A binder for this site on MJ0448, an uncharacterized protein from Methanocaldococcus jannaschii, faces a mixed surface. Acidic and basic side chains lie close together among aromatic and aliphatic ones, spread over helices and loops. The problem is to cover the nonpolar parts while finding partners for the polar groups that lose their water.

The target sequence is: MIKILVDNTAYKKFFAQHGFSALIEINNKRILFDAGQNSITLRENLRLFNEKEGFDYIVLSHGHYDHCDGLKYVIENDLINGKVIAHKDAFLDKYAGNRYIGIDEEIKEYLLKKADLEIIEEPYKIDKDIIVSGYVPREYEYEMEEFQCIKDGKRVKDEVNDDMFLIAKGILITGCSHSGIINVVEYGKKLSEIKGVLGGFHLVGVSDNYLNRIVDYFKSQDFWIMPMHCTGFKALTKLSQLNNFVYGHVGKIIGI

The starting binder is a 120-residue nanobody: QVQLQESGGGLVQPGGSLRLSCAASGFTFSDYRMSWVRQAPGEGREWVSTISYSGGRTSYADSVKGRFTIARDNVKNTLYLLMDSLKSDDTAVYYCARDEIYFESGFDYWGQGTQVTVSS

Computed backbone of the complex, before any changes:
Amino acid sequence: MIKILVDNTAYKKFFAQHGFSALIEINNKRILFDAGQNSITLRENLRLFNEKEGFDYIVLSHGHYDHCDGLKYVIENDLINGKVIAHKDAFLDKYAGNRYIGIDEEIKEYLLKKADLEIIEEPYKIDKDIIVSGYVPREYEYEMEEFQCIKDGKRVKDEVNDDMFLIAKGILITGCSHSGIINVVEYGKKLSEIKGVLGGFHLVGVSDNYLNRIVDYFKSQDFWIMPMHCTGFKALTKLSQLNNFVYGHVGKIIGI
Amino acid sequence: QVQLQESGGGLVQPGGSLRLSCAASGFTFSDYRMSWVRQAPGEGREWVSTISYSGGRTSYADSVKGRFTIARDNVKNTLYLLMDSLKSDDTAVYYCARDEIYFESGFDYWGQGTQVTVSS
Repeated sequence: MIKILVDNTAYKKFFAQHGFSALIEINNKRILFDAGQNSITLRENLRLFNEKEGFDYIVLSHGHYDHCDGLKYVIENDLINGKVIAHKDAFLDKYAGNRYIGIDEEIKEYLLKKADLEIIEEPYKIDKDIIVSGYVPREYEYEMEEFQCIKDGKRVKDEVNDDMFLIAKGILITGCSHSGIINVVEYGKKLSEIKGVLGGFHLVGVSDNYLNRIVDYFKSQDFWIMPMHCTGFKALTKLSQLNNFVYGHVGKIIGI
Repeated sequence: QVQLQESGGGLVQPGGSLRLSCAASGFTFSDYRMSWVRQAPGEGREWVSTISYSGGRTSYADSVKGRFTIARDNVKNTLYLLMDSLKSDDTAVYYCARDEIYFESGFDYWGQGTQVTVSS
């Protein structure tokens, strides 16, 4: 079962927030994929789902505050029962223009010094049905928002090499797809059969040519799509016309 | 109710300094990223500075970097902007803003603003 905990759109009583988080419950494991932007939204949406238990795994899709800073709630309430899985670049100082968009310093210090942190670059199996991608190869051309980070004391372009996804019983879950959504899906196909793709496709601000390529790509696929979070309204209006489109929001529950 | 109350604006000479404060109430201040935003007469709003919820990370617009310092006190629920080496181009209403999701608009709550005027 997959529960959408944080998204830019919410159903009825749930709270919307710019960010992403999903709870995956499978094979007696509780996995938190991202944590949203702040403690209060994650806490309240968990409460509304009547979710009280801690997490056996936490997976960070990448090191941006709108995916990680909700971990303040998780840490302060001792809800980490096992491993935190991330790429090493999740902990870089990250910027959009001059605005810092990386993980809060208290969370970063906790994860690096106190958590059972599993740093990965290659595919990581949690069990037979659950795979974390690791680094996503960039084999297809894509458009990405210009980001920067600090490496070796220098401000450089951030390729977001820490962008990762999770597959649970053929459902691909992505945070923002900063490696390009086609690269995410095509790499996911090498790791598992894909029945559905959900999360942020990061199509806000892309060119019309690129957006049309994405629409054509998904039109030809056998799996359903549930684009959310950073996908953007313009992209959603086009993707929602596809036969395989599913409307996503906080409060959504996906059977697996 | 969310309330943000700015203070500390005024008239200053070029090269002068000011310290702006923003008293926050009605929410858990320490859970939120906070920003300063300014608006010059007849202009749109310009992002000035942001501070992470713990205060451990700060960032600044190029126009103010090296001259302005953002800080927060999570015990007193107060946001600060220390402005040094003020220029006529810094003349604006300065707003305290709570960093919240709003489909790329950035902020969900704003204070009343405090006027800063840099004039010889």

Numbering runs sequentially along each chain, without an antibody scheme. All structures and outcomes here are computed and would need confirming by experiment. Each design is built from, and compared with, the best so far, called the incumbent.

With R33A, T50S and R57S in place, the binder is predicted to fall far short of the starting design, which remains the incumbent. In CDR1, Arg33 originally rests against target Tyr65 and hydrogen-bonds to the backbone of target Tyr100. In CDR2, Arg57 forms salt bridges with target Asp93 and Glu105, while Thr50 has no steady partner. The variant cannot be placed reliably. Short side chains probably cannot do the arginines' work, though the swaps are not tested separately.

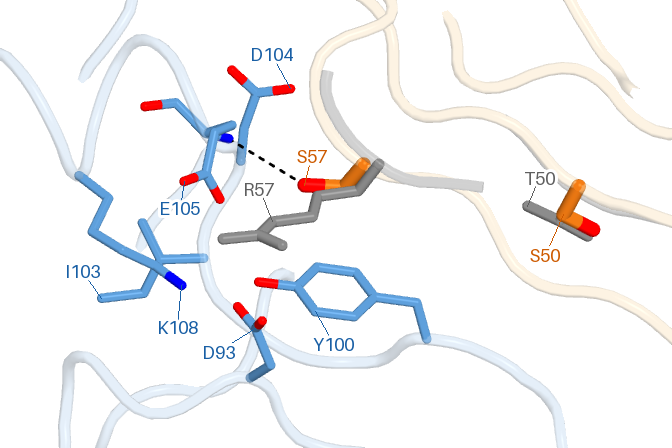
R57S and T50S are shown near target Asp93, Tyr100 and Glu105, with old side chains gray, new ones orange and target residues blue. Dashes in these pictures mark polar contacts in a single prediction; some don't hold up in repeat predictions, and the text doesn't count them.

The design with Y53W and Y102W is predicted to preserve affinity, so the incumbent stays. In CDR2, Trp53 keeps tyrosine's contacts with target Asp69, Lys72, Asp104 and Ile107 and adds Glu106, but gives up a hydrogen bond to Asp104. In CDR3, Trp102 packs against and hydrogen-bonds to target His18, which the tyrosine only grazes. Binder Ser59 meanwhile loses its hold on target Tyr100, so gains and losses may cancel.

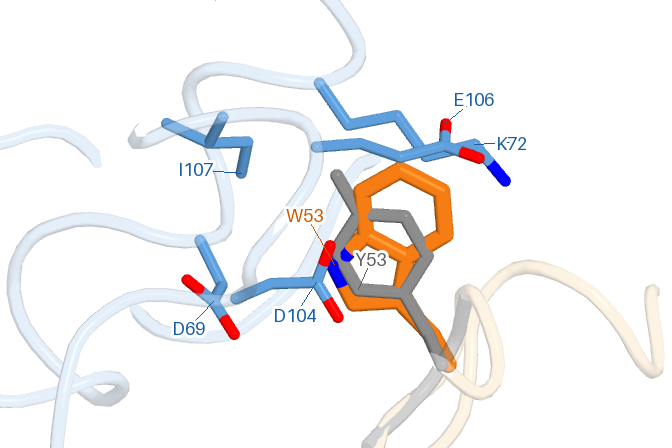
Y53W is shown with target Asp69, Lys72, Asp104, Glu106 and Ile107.

For D31H, Y53H and I101Y, the computed binding outlook is strongly negative, and the swaps are dropped. In the incumbent, Asp31 of CDR1 pairs with target Lys72, binder Tyr53 lies against the helices, and Ile101 of CDR3 touches target His18. No dependable pose emerges afterward. Lost charge pairing or crowding could each contribute.

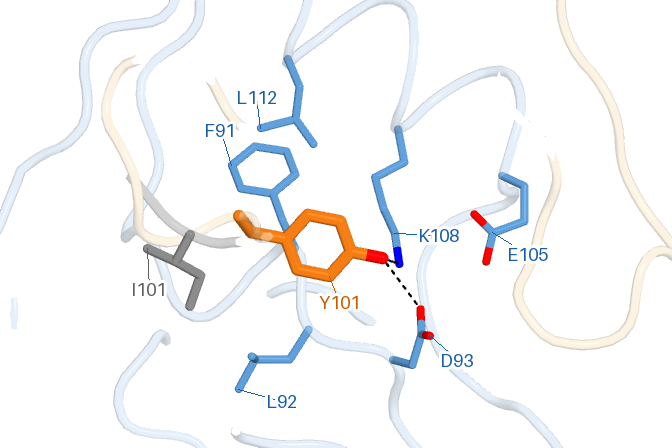
I101Y is shown near target Phe91, Leu92 and Lys108, with the old binder laid onto the new pose.

For the D84N design, we expect slightly stronger binding, and it becomes the incumbent. This framework position has no steady target contact with either side chain. The contacts do not explain the gain, since the new approach of binder Arg33 to target Arg99 brings like charges together.

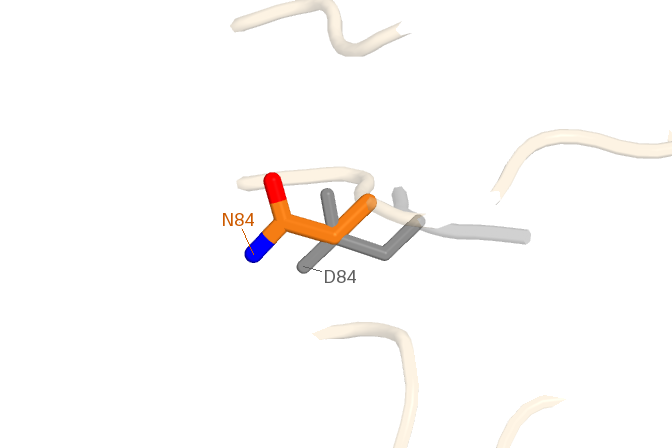
D84N is shown with no target residue close enough to draw.

With Q5V and Y53W, the binder is predicted to match the incumbent, and neither swap is kept. Framework position 5 stays out of the interface, while the tryptophan again reaches target Glu106. Binder Glu100 gains hydrogen bonds to target Gln17 and Gln37, but binder Tyr32 leaves target Ile40.

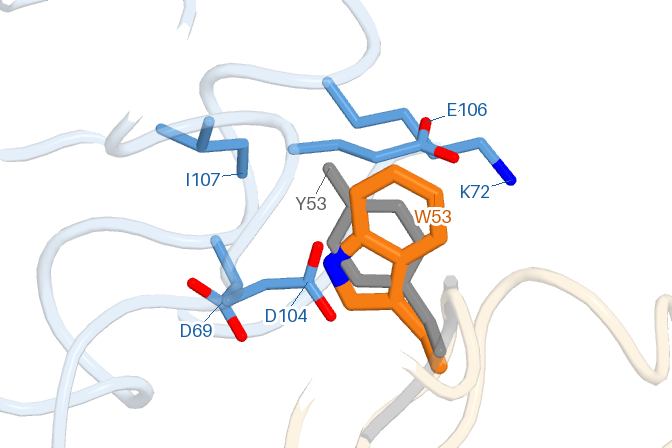
Y53W is shown among target Asp69, Lys72, Glu106 and Ile107.

The pair Y53W and Y102W, now on the D84N background, is modelled as affinity-preserving and is set aside. Binder Trp53 adds the same contact as before. Where binder Tyr102 skims target Asn8 and His18, tryptophan lies against target Ala96, Arg99, Ile101, Glu145 and Phe147. Broader contact alone need not improve a design.

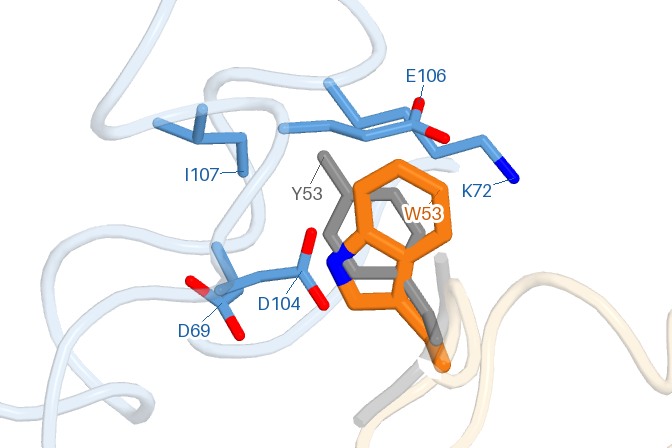
Y53W is shown beside target Lys72, Asp104 and Glu106.

The predicted outlook for S59T is sharply negative, so serine stays. Ser59 in CDR2 fits against target Arg99 and Tyr100 and hydrogen-bonds to the latter's backbone, whereas the threonine variant yields no trustworthy pose. Threonine keeps the hydroxyl but adds a methyl branch, which suggests that this spot has little spare room.

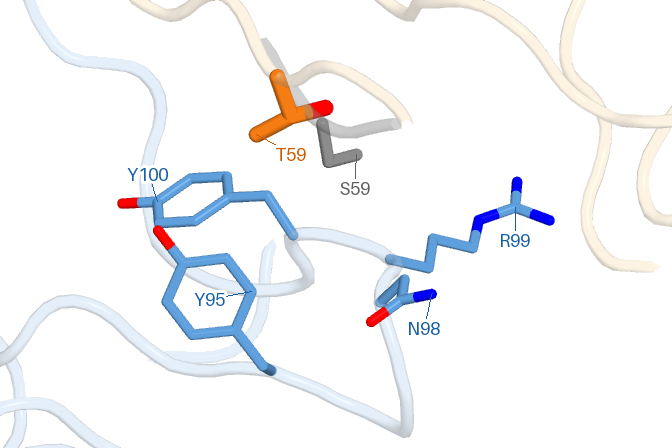
S59T is shown with target Tyr95, Asn98, Arg99 and Tyr100.

For E43K with Y53W, we expect binding on par with the incumbent, which stands. The framework charge reversal makes no steady target contact, and the larger ring again adds target Glu106. Binder Arg57 gains a hydrogen bond to target Tyr95 and some like charges separate, without evident net benefit.

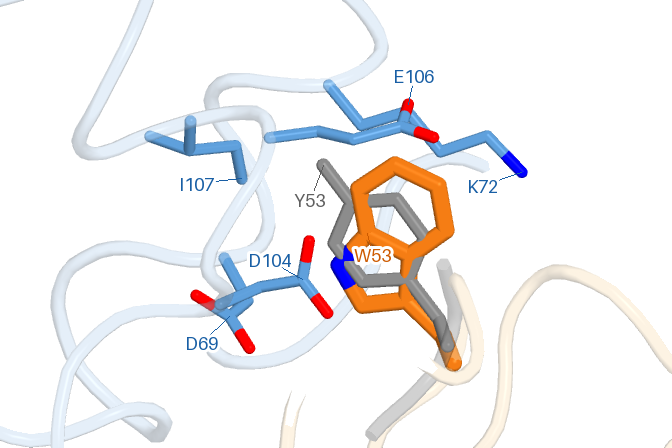
Y53W is shown against target Asp69, Asp104 and Ile107.

With Y53W alone, the binder is predicted to outperform the incumbent, and the swap is carried forward. Tyrosine already lacks its hydrogen bond to target Asp104 in this background, so the broader indole may reach Glu106 at little cost. Binder Tyr102 also settles against target Tyr65 and Ile101, and the backbone of binder Glu100 bonds to target Gln37. The contacts do not clearly explain why the earlier combinations show no gain.

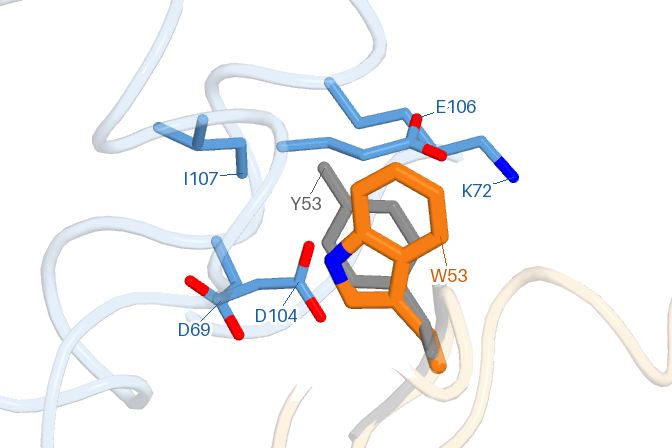
Y53W is shown near target Asp69, Lys72, Asp104, Glu106 and Ile107.

The design with A71S, I101S and F103H is computed to enhance affinity and becomes the incumbent. Framework position 71 has no steady partner. In CDR3, Ser101 retains isoleucine's contact with target His18 and its backbone hydrogen bond to target Arg99, while binder His103 only brushes target Glu145 and Val204, where phenylalanine packs. Binder Glu100 gains a hydrogen bond to the target His18 backbone, and binder Asp31 meets target Ser39 and Ile40. Smaller, polar residues may let the loop seat better, but no single swap can take the credit.

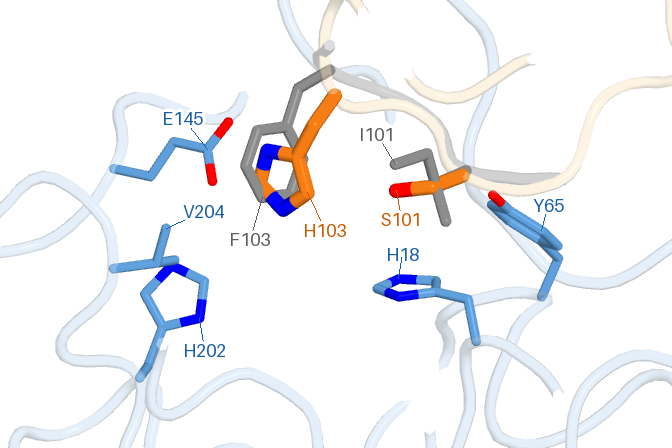
I101S and F103H are shown with target His18, Glu145 and Val204.

For R57S and S101T, the modelled outlook is negative, and both are discarded. Binder Ser57 still touches target Tyr100 and bonds to the Glu105 backbone, but the salt bridges to target Asp93 and Glu105 vanish. Binder Thr101 adds a hydrogen bond to target His18, while binder Tyr102 loses target Tyr65. The missing charge pairs are a plausible cause.

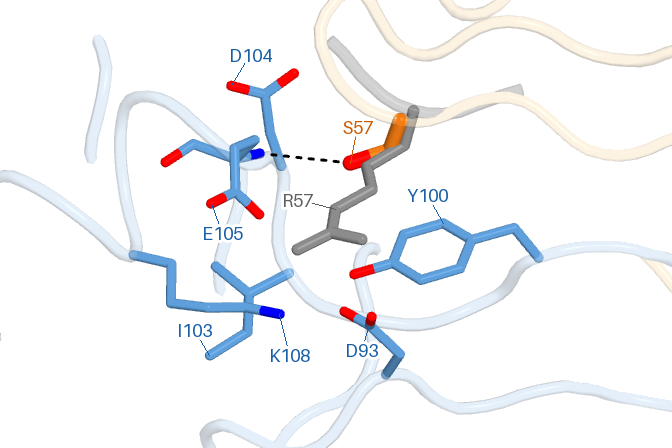
R57S is shown with target Asp93, Tyr100, Glu105 and Lys108.

For T58Y and Y102W, expected binding is level with the incumbent's, so nothing is adopted. In CDR2, Tyr58 just grazes target Tyr100, where threonine has no steady contact. Binder Trp102 covers more surface and hydrogen-bonds to target Glu145, but loses tyrosine's backbone hydrogen bonds to target Tyr65 and Arg99, perhaps an even trade.

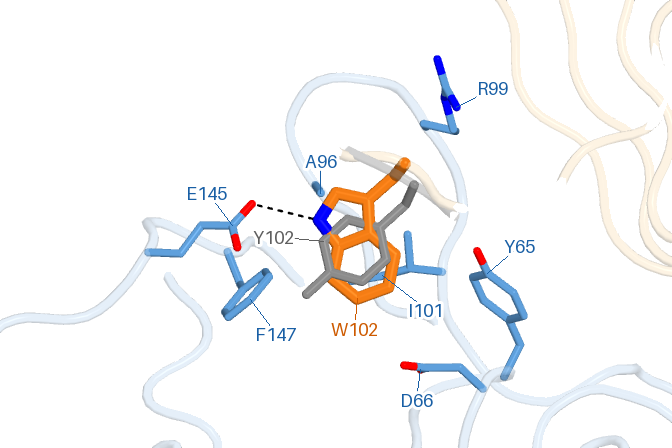
Y102W is shown among target Tyr65, Arg99, Glu145 and Phe147.

With D31T and W53K, the binder is predicted to underperform the incumbent, which stays. Binder Thr31 hydrogen-bonds to target Asn38 but forfeits the salt bridge to target Lys72. Binder Lys53 pairs with target Asp69 yet loses most of the indole's packing. The new polar contacts seem not to repay these combined losses.

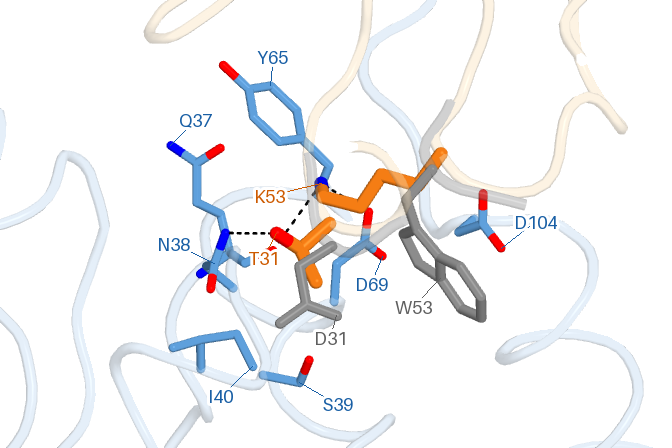
W53K and D31T are shown with target Gln37, Asn38, Asp69 and Asp104.

The design with S88P, D89E and S101T is predicted to leave affinity about unchanged and is not kept. Neither framework position, 88 or 89, engages the target. Binder Thr101 again bonds to target His18, while binder Asp99 loses a salt bridge to target Arg99. Since threonine is tolerated here, R57S is the likelier cause of the earlier loss with S101T.

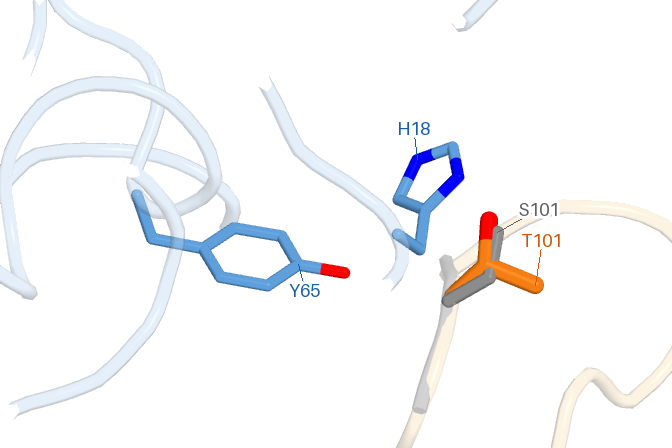
S101T is shown beside target His18 and Tyr65.

The best design carries Y53W, A71S, D84N, I101S and F103H, and is predicted to bind far better than the start, with a confidently modelled interface. Its sequence is: QVQLQESGGGLVQPGGSLRLSCAASGFTFSDYRMSWVRQAPGEGREWVSTISWSGGRTSYADSVKGRFTISRDNVKNTLYLLMNSLKSDDTAVYYCARDESYHESGFDYWGQGTQVTVSS

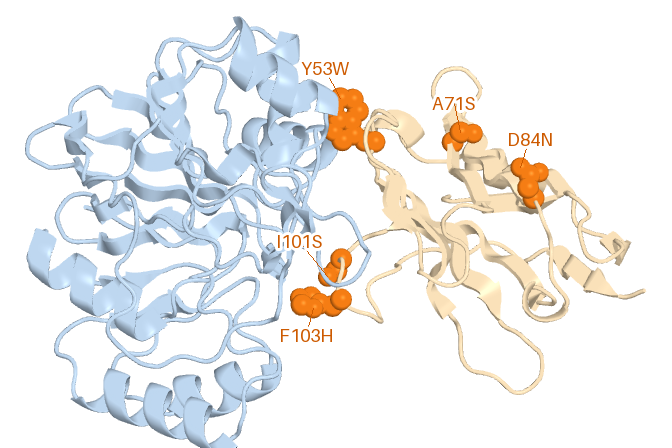
The whole final complex is shown with the target pale blue, the binder pale orange and side chains that differ from the start as orange spheres.

Against this target, the predictions favor a broad aromatic ring at binder position 53, lying on the helices, with tryptophan matching or beating tyrosine. They also favor keeping binder Asp31 opposite target Lys72, binder Arg57 opposite target Asp93 and Glu105, and binder Arg33 against target Tyr65, although that evidence comes from combined swaps. Binder position 59 appears to need a small, unbranched serine to meet the target Tyr100 backbone.

In CDR3, the models favor polar Ser101 and His103, introduced together with framework Ser71, and find no advantage in enlarging Tyr102. They argue against branching at binder position 59, shortening the interface arginines, and replacing Asp31 together with the large ring at 53.